# Substitutions in a nanobody against the transcriptional repressor SdpR

Target sequence: MLPRVKSSRTDSVFGALANPTRRDILDLLLDGPRTVVALAERFDMARPSVSEHLKVLRECGLVNEHKRGRFRYYHVNPEPLQQLSTWLSPYERFWRERLTALGDVLDEMEDQ

Starting nanobody, numbered sequentially along the chain: QVQLQESGGGLEQAGDSLRLSCAASGLNERPHHHGWFRQAPGKEREFVAYINEHMGPEYYTNSVKGRFTISRDNAKNTVYLQMNSLKPEDTAVYYCARMNSYQMFKFLTIHWYWGQGTQVTVSS

Structure prediction before any mutation:
């Protein structure tokens, strides 16, 4: 049942997504391709640290790179996103409903 | 709320061409991620093609590269899939999809808007 292959896609994706910095990088890359330099500036990080995050994201299949001119750009790989959505879908609806309800309660408390 | 409506499906012969359209209503301010997926009987829904509103690369699954082209018309809020050199293995229900990208990974809240699907059948 459990994948025998070390870095199985499921385990690798969860490992990549457990880190909040990598999730923030992914959200920025959804807005468009970025270079390591641009990411390092945006997150106020050393370039080797960004490169290591991108390596993790690339190895699990969430990020691809392409060369455009002299620069290497990174972008989100859309192919695994549907499968990821399927994995998260039963929990997303559950959490979205609860977060909305919590937000409503907090708004009511503020008005009081 | 985003609503997606596919059109253009049908019965074709191998080697023919077909163009699918996906009209959307209900815009948001976030960059739009547009995709086409397909589901053959007894199989899981699979990725076909993707285009981002910004200057990112278009993506295609390997089996359709060079044959299918995704494009969009922002004025009509419509995304197209041009399918050339159709093969029997392209037979499937084709779904368009649009993704709300607002802090999707920050909250692990991946929300796809799906159309209802259009059948494409390719005979030998």
């Amino acid at each position: 049942m459990l994948p025998r292959v070390k870095s199985s896609r499921t385990d690798s994706v969860f490992g990549a997504l457990a880190n909040p910095t990598r999730r923030d990088i992914l959200d920025l890359l959804l807005d468009g391709p970025r270079t390591v330099v641009a990411l390092a500036e945006r997150f106020d990080m050393a370039r080797p640290s960004v490169s290591e995050h991108l390596k993790v994201l690339r190895e699990c299949g969430l990020v691809n790179e392409h060369k455009r001119g002299r620069f290497r750009y990174y972008h989100v790989n859309p192919e695994p996103l549907q499968q990821l959505s399927t994995w998260l879908s039963p929990y997303e609806r559950f959490w979205r409903e609860r977060l909305t309800a919590l937000g409503d309660v907090l708004d009511e408390m503020e008005d009081q | 709320q985003v609503q997606l409506q596919e059109s253009g499906g049908g019965l074709e012969q191998a080697g023919d061409s077909l163009r699918l359209s996906c009209a959307a209503s209900g815009l948001n301010e976030r960059p739009h991620h547009h995709g086409w997926f397909r589901q053959a009987p007894g199989k899981e829904r699979e990725f076909v093609a993707y285009i981002n509103e910004h200057m990112g690369p278009e993506y295609y699954t390997n089996s359709v590269k060079g044959r299918f082209t995704i494009s969009r018309d922002n004025a009509k809020n419509t995304v197209y899939l041009q399918m050339n050199s159709l093969k029997p293995e392209d037979t499937a229900v084709y779904y368009c999809a649009r993704m709300n990208s607002y802090q999707m990974f920050k909250f692990l809240t991946i929300h796809w808007y799906w159309g209802q699907g259009t059948q494409v059948t390719v005979s030998s």

Every structure and effect on binding described here came from a computational prediction, and none was measured.

## Aspartate in place of Tyr59

Tyr59, in the nanobody's CDR2, hydrogen-bonded to the target's His75 and lay against both it and Pro78. Aspartate here gave a far poorer predicted binder, so the starting design remained the incumbent, the best so far. The mutant could not be placed reliably on the target, probably because a short, charged side chain could not replace the ring's reach and surface.

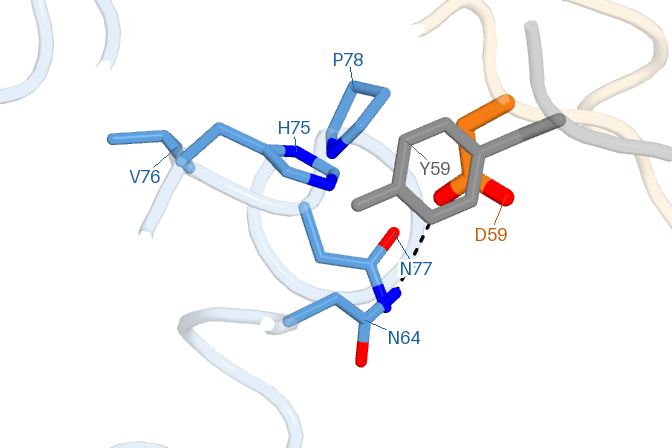
Aspartate in place of Tyr59 near target His75 and Pro78, with the old side chain gray, the new one orange and target residues blue. The close-ups each come from a single predicted structure, whose polar contacts are dashed; the text follows the consensus of the predictions, so the two can differ.

## Alanine in place of Phe105

In CDR3, Phe105 nestled among the target's Leu17, Arg23, Leu26, Asp27, Leu30 and Leu81, its backbone hydrogen-bonding to Arg23 and Asp27. The alanine mutant was a far poorer predicted binder, with no dependable pose. A methyl group presumably left this leucine-rich pocket largely empty.

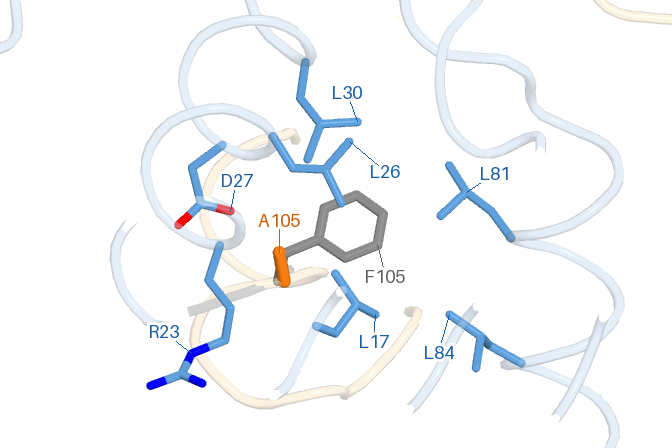
Alanine in place of Phe105, with target Leu17, Leu26 and Leu30.

## Histidine in place of Met104, tryptophan in place of Thr109

Both positions lay in CDR3. Met104 touched the target's Leu30 and made a backbone hydrogen bond to Asp27, while Thr109 met Glu92. Together the substitutions produced a far poorer predicted binder whose placement was uncertain. Either ring might have crowded the loop.

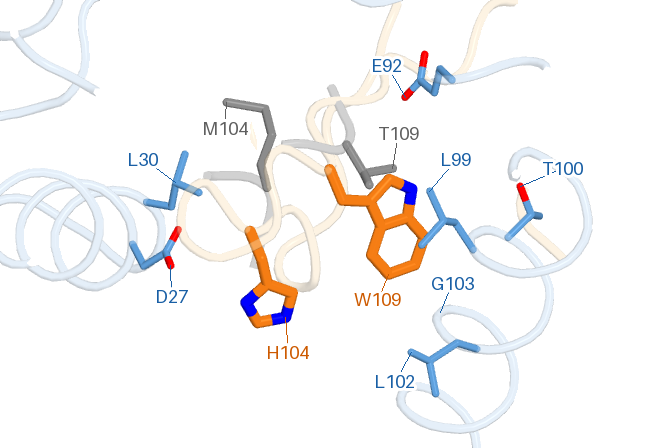
Histidine at 104 and tryptophan at 109, with target Asp27, Leu30 and Glu92.

## Valine in place of Leu108, tyrosine in place of Trp112

CDR3's Leu108 rested against the target's Leu17 and Arg23, whereas Trp112 only grazed Leu81, Gln82 and Ser85. This mutant proved a far poorer predicted binder and found no convincing pose. Valine may have been too short to reach Leu17, though Trp112 could also have been supporting the loop.

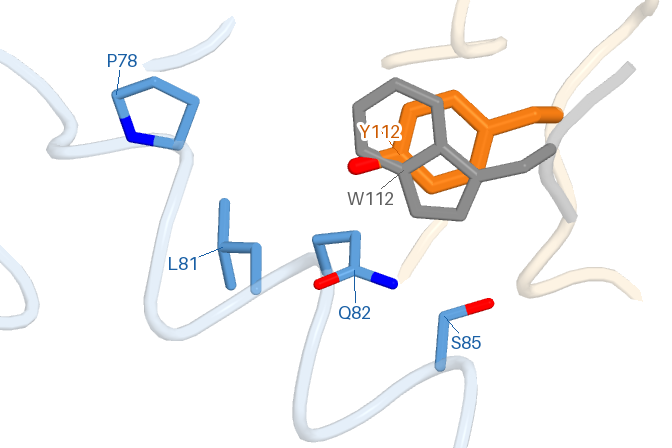
Tyrosine in place of Trp112, with target Leu81, Gln82 and Ser85.

## Phenylalanine in place of Pro57, lysine in place of Phe105

Pro57 of CDR2 leaned on the target's His75, and Phe105 occupied the leucine pocket. Changing both made a far poorer predicted binder, without a trustworthy pose. Burying lysine's charge among leucines would be costly, but the proline's loss may have contributed.

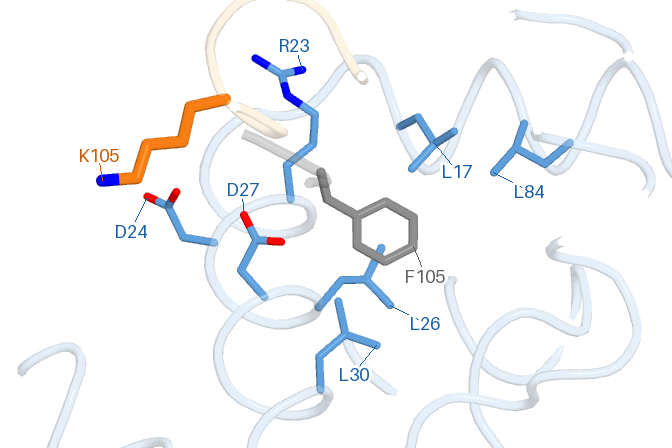
Lysine in place of Phe105, laid onto the earlier design's pose, with target Leu17, Leu26 and Leu30.

## Tyrosine in place of Pro57, tryptophan in place of Tyr59

The original CDR2 residues both touched the target's His75, with Tyr59 also covering Pro78. The mutant was a poorer predicted binder than the incumbent. Tyr57 made no lasting contact, and Trp59 lay on Pro78 and Glu79 without the His75 hydrogen bond. Elsewhere, the nanobody's Met55 gained contact with target Pro33, and its Trp114 left Gln82. The larger ring seemingly preserved some packing, while the pair gave up His75.

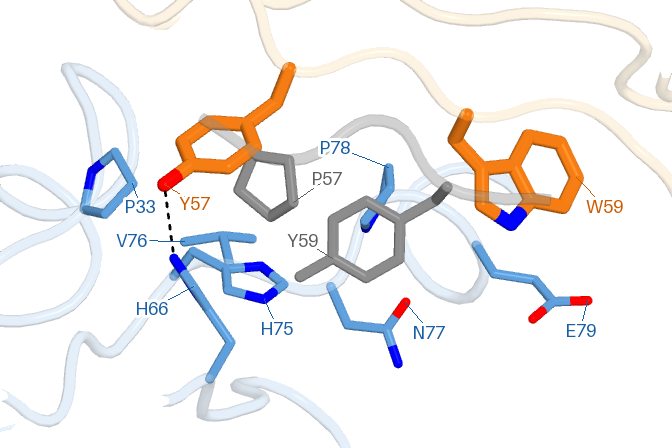
Tyrosine at 57 and tryptophan at 59, with target His75, Pro78 and Glu79.

## Glycine in place of Pro57, phenylalanine in place of Tyr59

These substitutions removed the proline ring beside the target's His75 and the hydroxyl of the tyrosine that hydrogen-bonded to it. A far poorer predicted binder resulted, with no reliable placement. A floppier CDR2, the missing hydrogen bond or both could have been responsible.

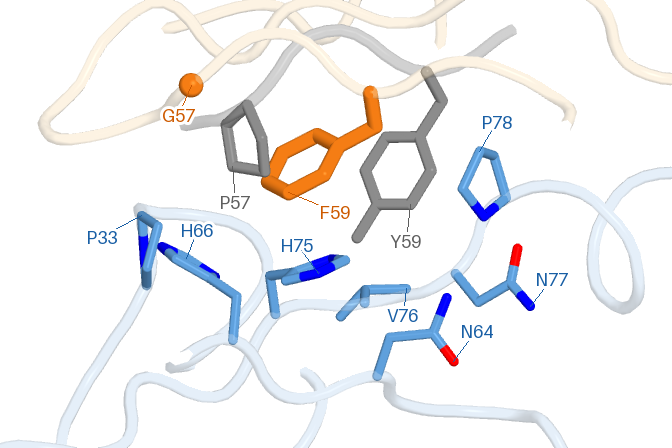
Glycine at 57 and phenylalanine at 59, with target His75 and Pro78.

## Glycine in place of Gln103, leucine in place of Phe105

Gln103 in CDR3 merely brushed the target's Asp27, while Phe105 filled the neighboring pocket. The pair yielded a far poorer predicted binder that could not be docked with confidence. Leucine may have underfilled the pocket, and glycine may have loosened the loop.

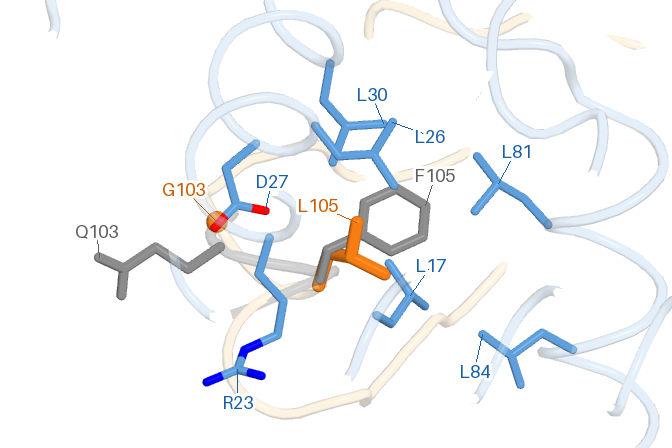
Glycine at 103 and leucine at 105, with target Leu26, Asp27 and Leu30.

## Aspartate in place of Ile110

Ile110 of CDR3 sat against Leu84, Ser85 and Leu88 on a target helix. With aspartate, the nanobody became a far poorer predicted binder and its pose was unresolved. A carboxylate would likely have shed water there with little compensation from the leucines.

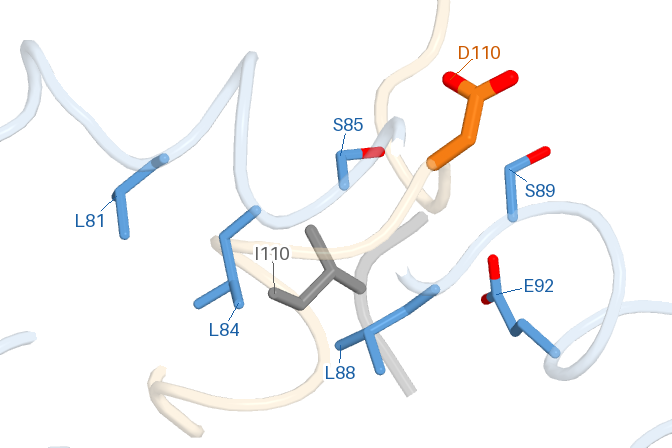
Aspartate in place of Ile110, laid onto the earlier design's pose, with target Leu84, Ser85 and Leu88.

## Asparagine in place of Leu108

Leu108, which contacted the target's Leu17 and Arg23, was exchanged for a polar residue of similar size. The result was a far poorer predicted binder, lacking a credible pose. This suggested that the position needed hydrophobic surface as well as volume.

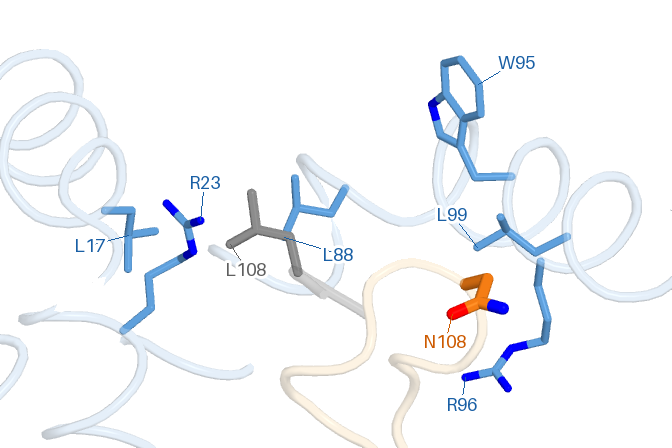
Asparagine in place of Leu108, laid onto the earlier design's pose, with target Leu17 and Arg23.

## Threonine in place of Ser101, lysine in place of Thr109

Within CDR3, Ser101 touched the target's Leu30 and Thr109 touched Glu92. This mutant was a better predicted binder and became the incumbent, carrying both substitutions forward.

Thr101 stayed on Leu30, while Lys109 only skimmed Glu92. The nanobody's Phe105 gained contact with target Val76, and its Asn52 lost a hydrogen bond to the Leu30 backbone. Threonine's extra methyl may have improved packing, or lysine may have offered loose electrostatic attraction to Glu92, but neither was tested alone.

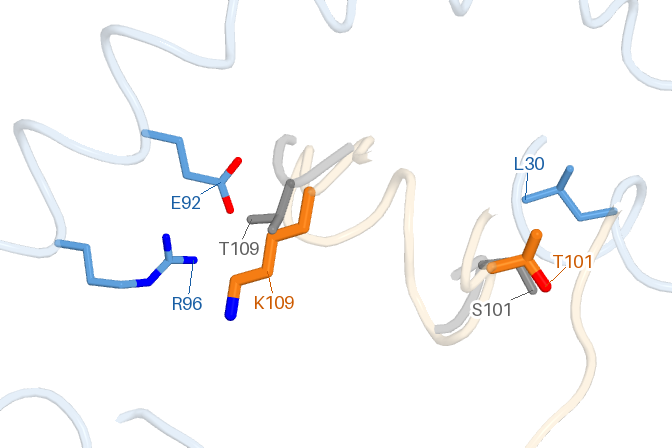
Threonine at 101 and lysine at 109, with target Leu30, Glu92 and Arg96.

## Glutamate in place of Tyr59

In the new incumbent, Tyr59 hydrogen-bonded to the target's Asn64 and His75 and lay along His75, Asn77 and Pro78. Glutamate made it a far poorer predicted binder.

Glu59 kept the Asn64 bond and the Pro78 contact but lost His75 and Asn77. The nanobody's Pro57 picked up target His66, while Phe105 lost Val76 and Leu108 lost Leu17. Retaining a hydrogen bond apparently could not make up for the ring.

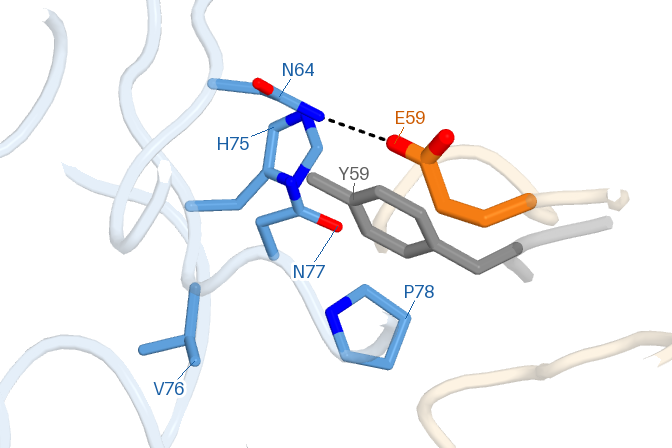
Glutamate in place of Tyr59, with target Asn64, His75 and Pro78.

## Valine in place of Tyr50, tyrosine in place of Phe105

CDR2's Tyr50 touched the target's Pro78, and Phe105 sat in its pocket, now also reaching Val76. The double mutant came out a far poorer predicted binder, with no secure pose. A hydroxyl may have been unwelcome among the leucines, although valine's share was unknown.

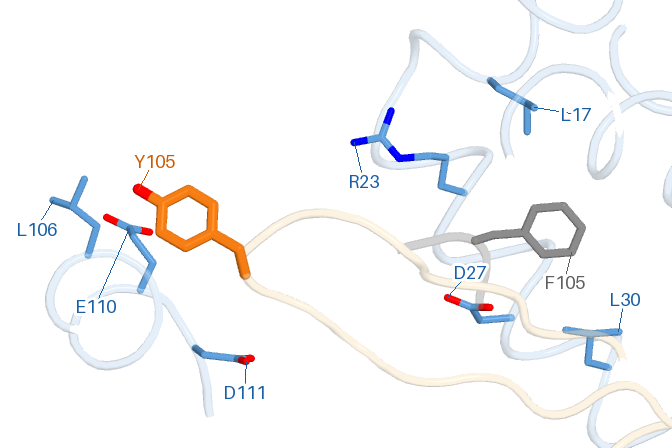
Tyrosine in place of Phe105, laid onto the earlier design's pose, with target Leu17, Arg23 and Leu30.

## Asparagine in place of Tyr50

Here Tyr50 alone was changed, replacing the ring beside the target's Pro78 with a small amide. The mutant was a better predicted binder and took over as incumbent, retaining Thr101 and Lys109. Asn50 still touched Pro78, while the nanobody's Phe105 lost Val76. These contacts did not explain the gain, though the ring was evidently dispensable.

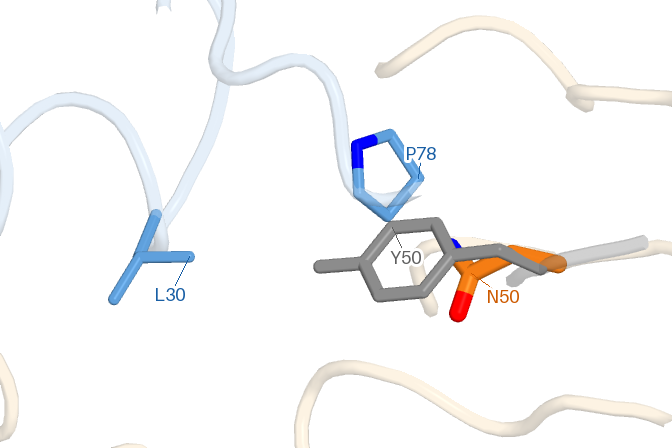
Asparagine in place of Tyr50, with target Leu30 and Pro78.

## Leucine in place of Phe105

Phe105 was still surrounded by the target's Leu17, Arg23, Leu26, Asp27, Leu30 and Leu81. Leucine, now the only substitution, gave a far poorer predicted binder with no settled pose. Hydrophobicity alone thus seemed insufficient, and the pocket probably required the broad, flat ring.

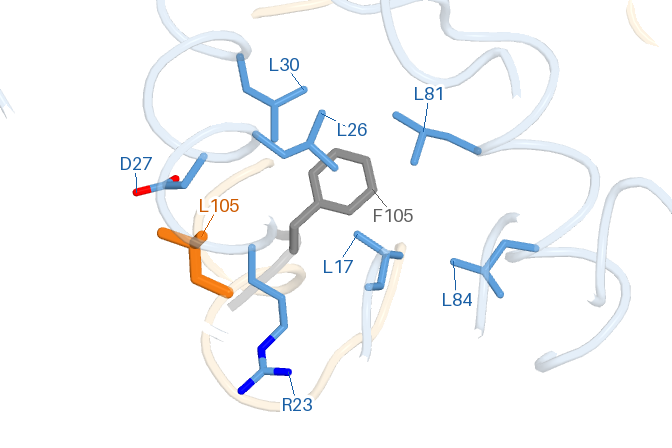
Leucine in place of Phe105, with target Leu17, Leu26, Leu30 and Leu81.

## Leucine in place of Met104, methionine in place of Phe105

These CDR3 neighbors both contacted the target's Leu30 and bonded through their backbones to Asp27. Replacing them left a far poorer predicted binder, its position uncertain. Flexible methionine plausibly could not mimic the ring, though leucine at 104 may also have hurt.

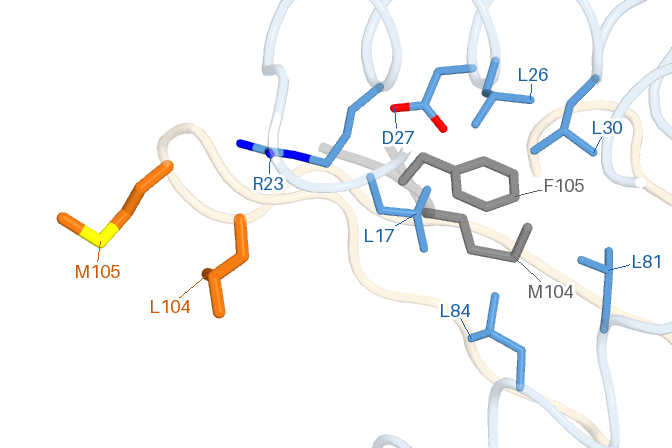
Leucine at 104 and methionine at 105, laid onto the earlier design's pose, with target Asp27 and Leu30.

## Arginine in place of Pro57, tyrosine in place of Ile110

Pro57 met the target's His75, while Ile110 now touched Leu81, Leu84 and Ser85, with a backbone hydrogen bond to Ser85. The combination was a far poorer predicted binder and could not be positioned reliably. Tyrosine may have been too bulky against the helix, or losing proline may have unsettled CDR2.

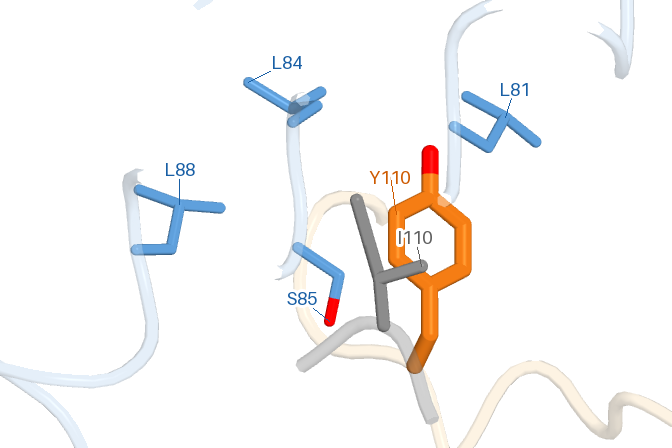
Tyrosine in place of Ile110, laid onto the earlier design's pose, with target Leu81, Leu84 and Ser85.

## Serine in place of Tyr59

Tyr59 spanned the target's Asn64, His75, Asn77 and Pro78. Serine, which also bears a hydroxyl, produced a far poorer predicted binder. Ser59 touched only Pro78, and the nanobody's His33 and His54 lost their hydrogen bonds to the backbones of target Leu30 and Asp31. The hydroxyl probably needed the ring to carry it to its partners.

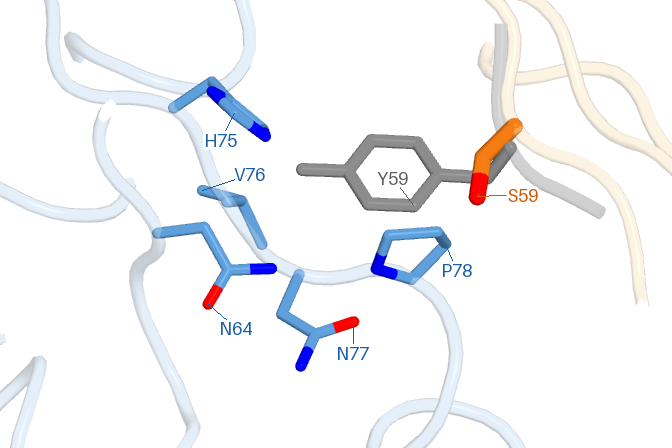
Serine in place of Tyr59, with target Asn64, His75 and Pro78.

## The overall best design

The best design carried Asn50, Thr101 and Lys109. It was a far better predicted binder than the starting nanobody, with moderate confidence in its modelled interface.

Final sequence: QVQLQESGGGLEQAGDSLRLSCAASGLNERPHHHGWFRQAPGKEREFVANINEHMGPEYYTNSVKGRFTISRDNAKNTVYLQMNSLKPEDTAVYYCARMNTYQMFKFLKIHWYWGQGTQVTVSS

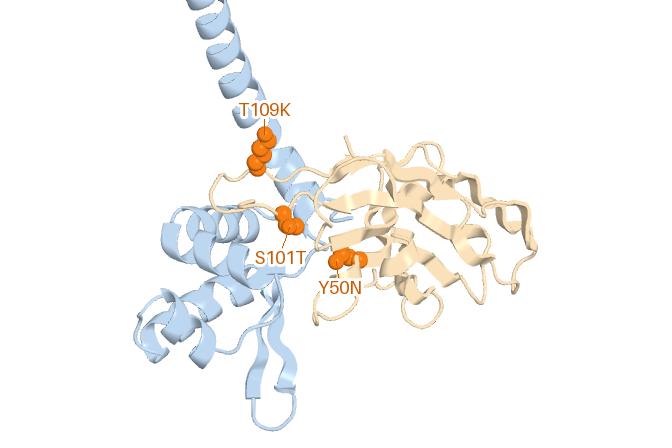
The final complex, with the target pale blue, the nanobody pale orange and side chains that differ from the start as orange spheres.

## What SdpR wants from a binder

The predictions favored a hydrophobic CDR3 against the target's helices: phenylalanine at 105 in the leucine pocket, leucine at 108 beside Leu17, and isoleucine at 110 against Leu84. The backbone of nanobody residues 104 to 106 added hydrogen bonds to target Asp27. In CDR2, they favored tyrosine at 59, combining a ring over the target's His75 and Pro78 with hydrogen bonds to Asn64 and His75. Pro57 and Met104 seemed worth keeping, although neither was changed alone.

The predicted gains came outside those anchors, from asparagine at 50 and from threonine at 101 paired with lysine at 109. The predictions argued against smaller side chains at 105, polar or charged ones at 108 and 110, and small or acidic ones at 59.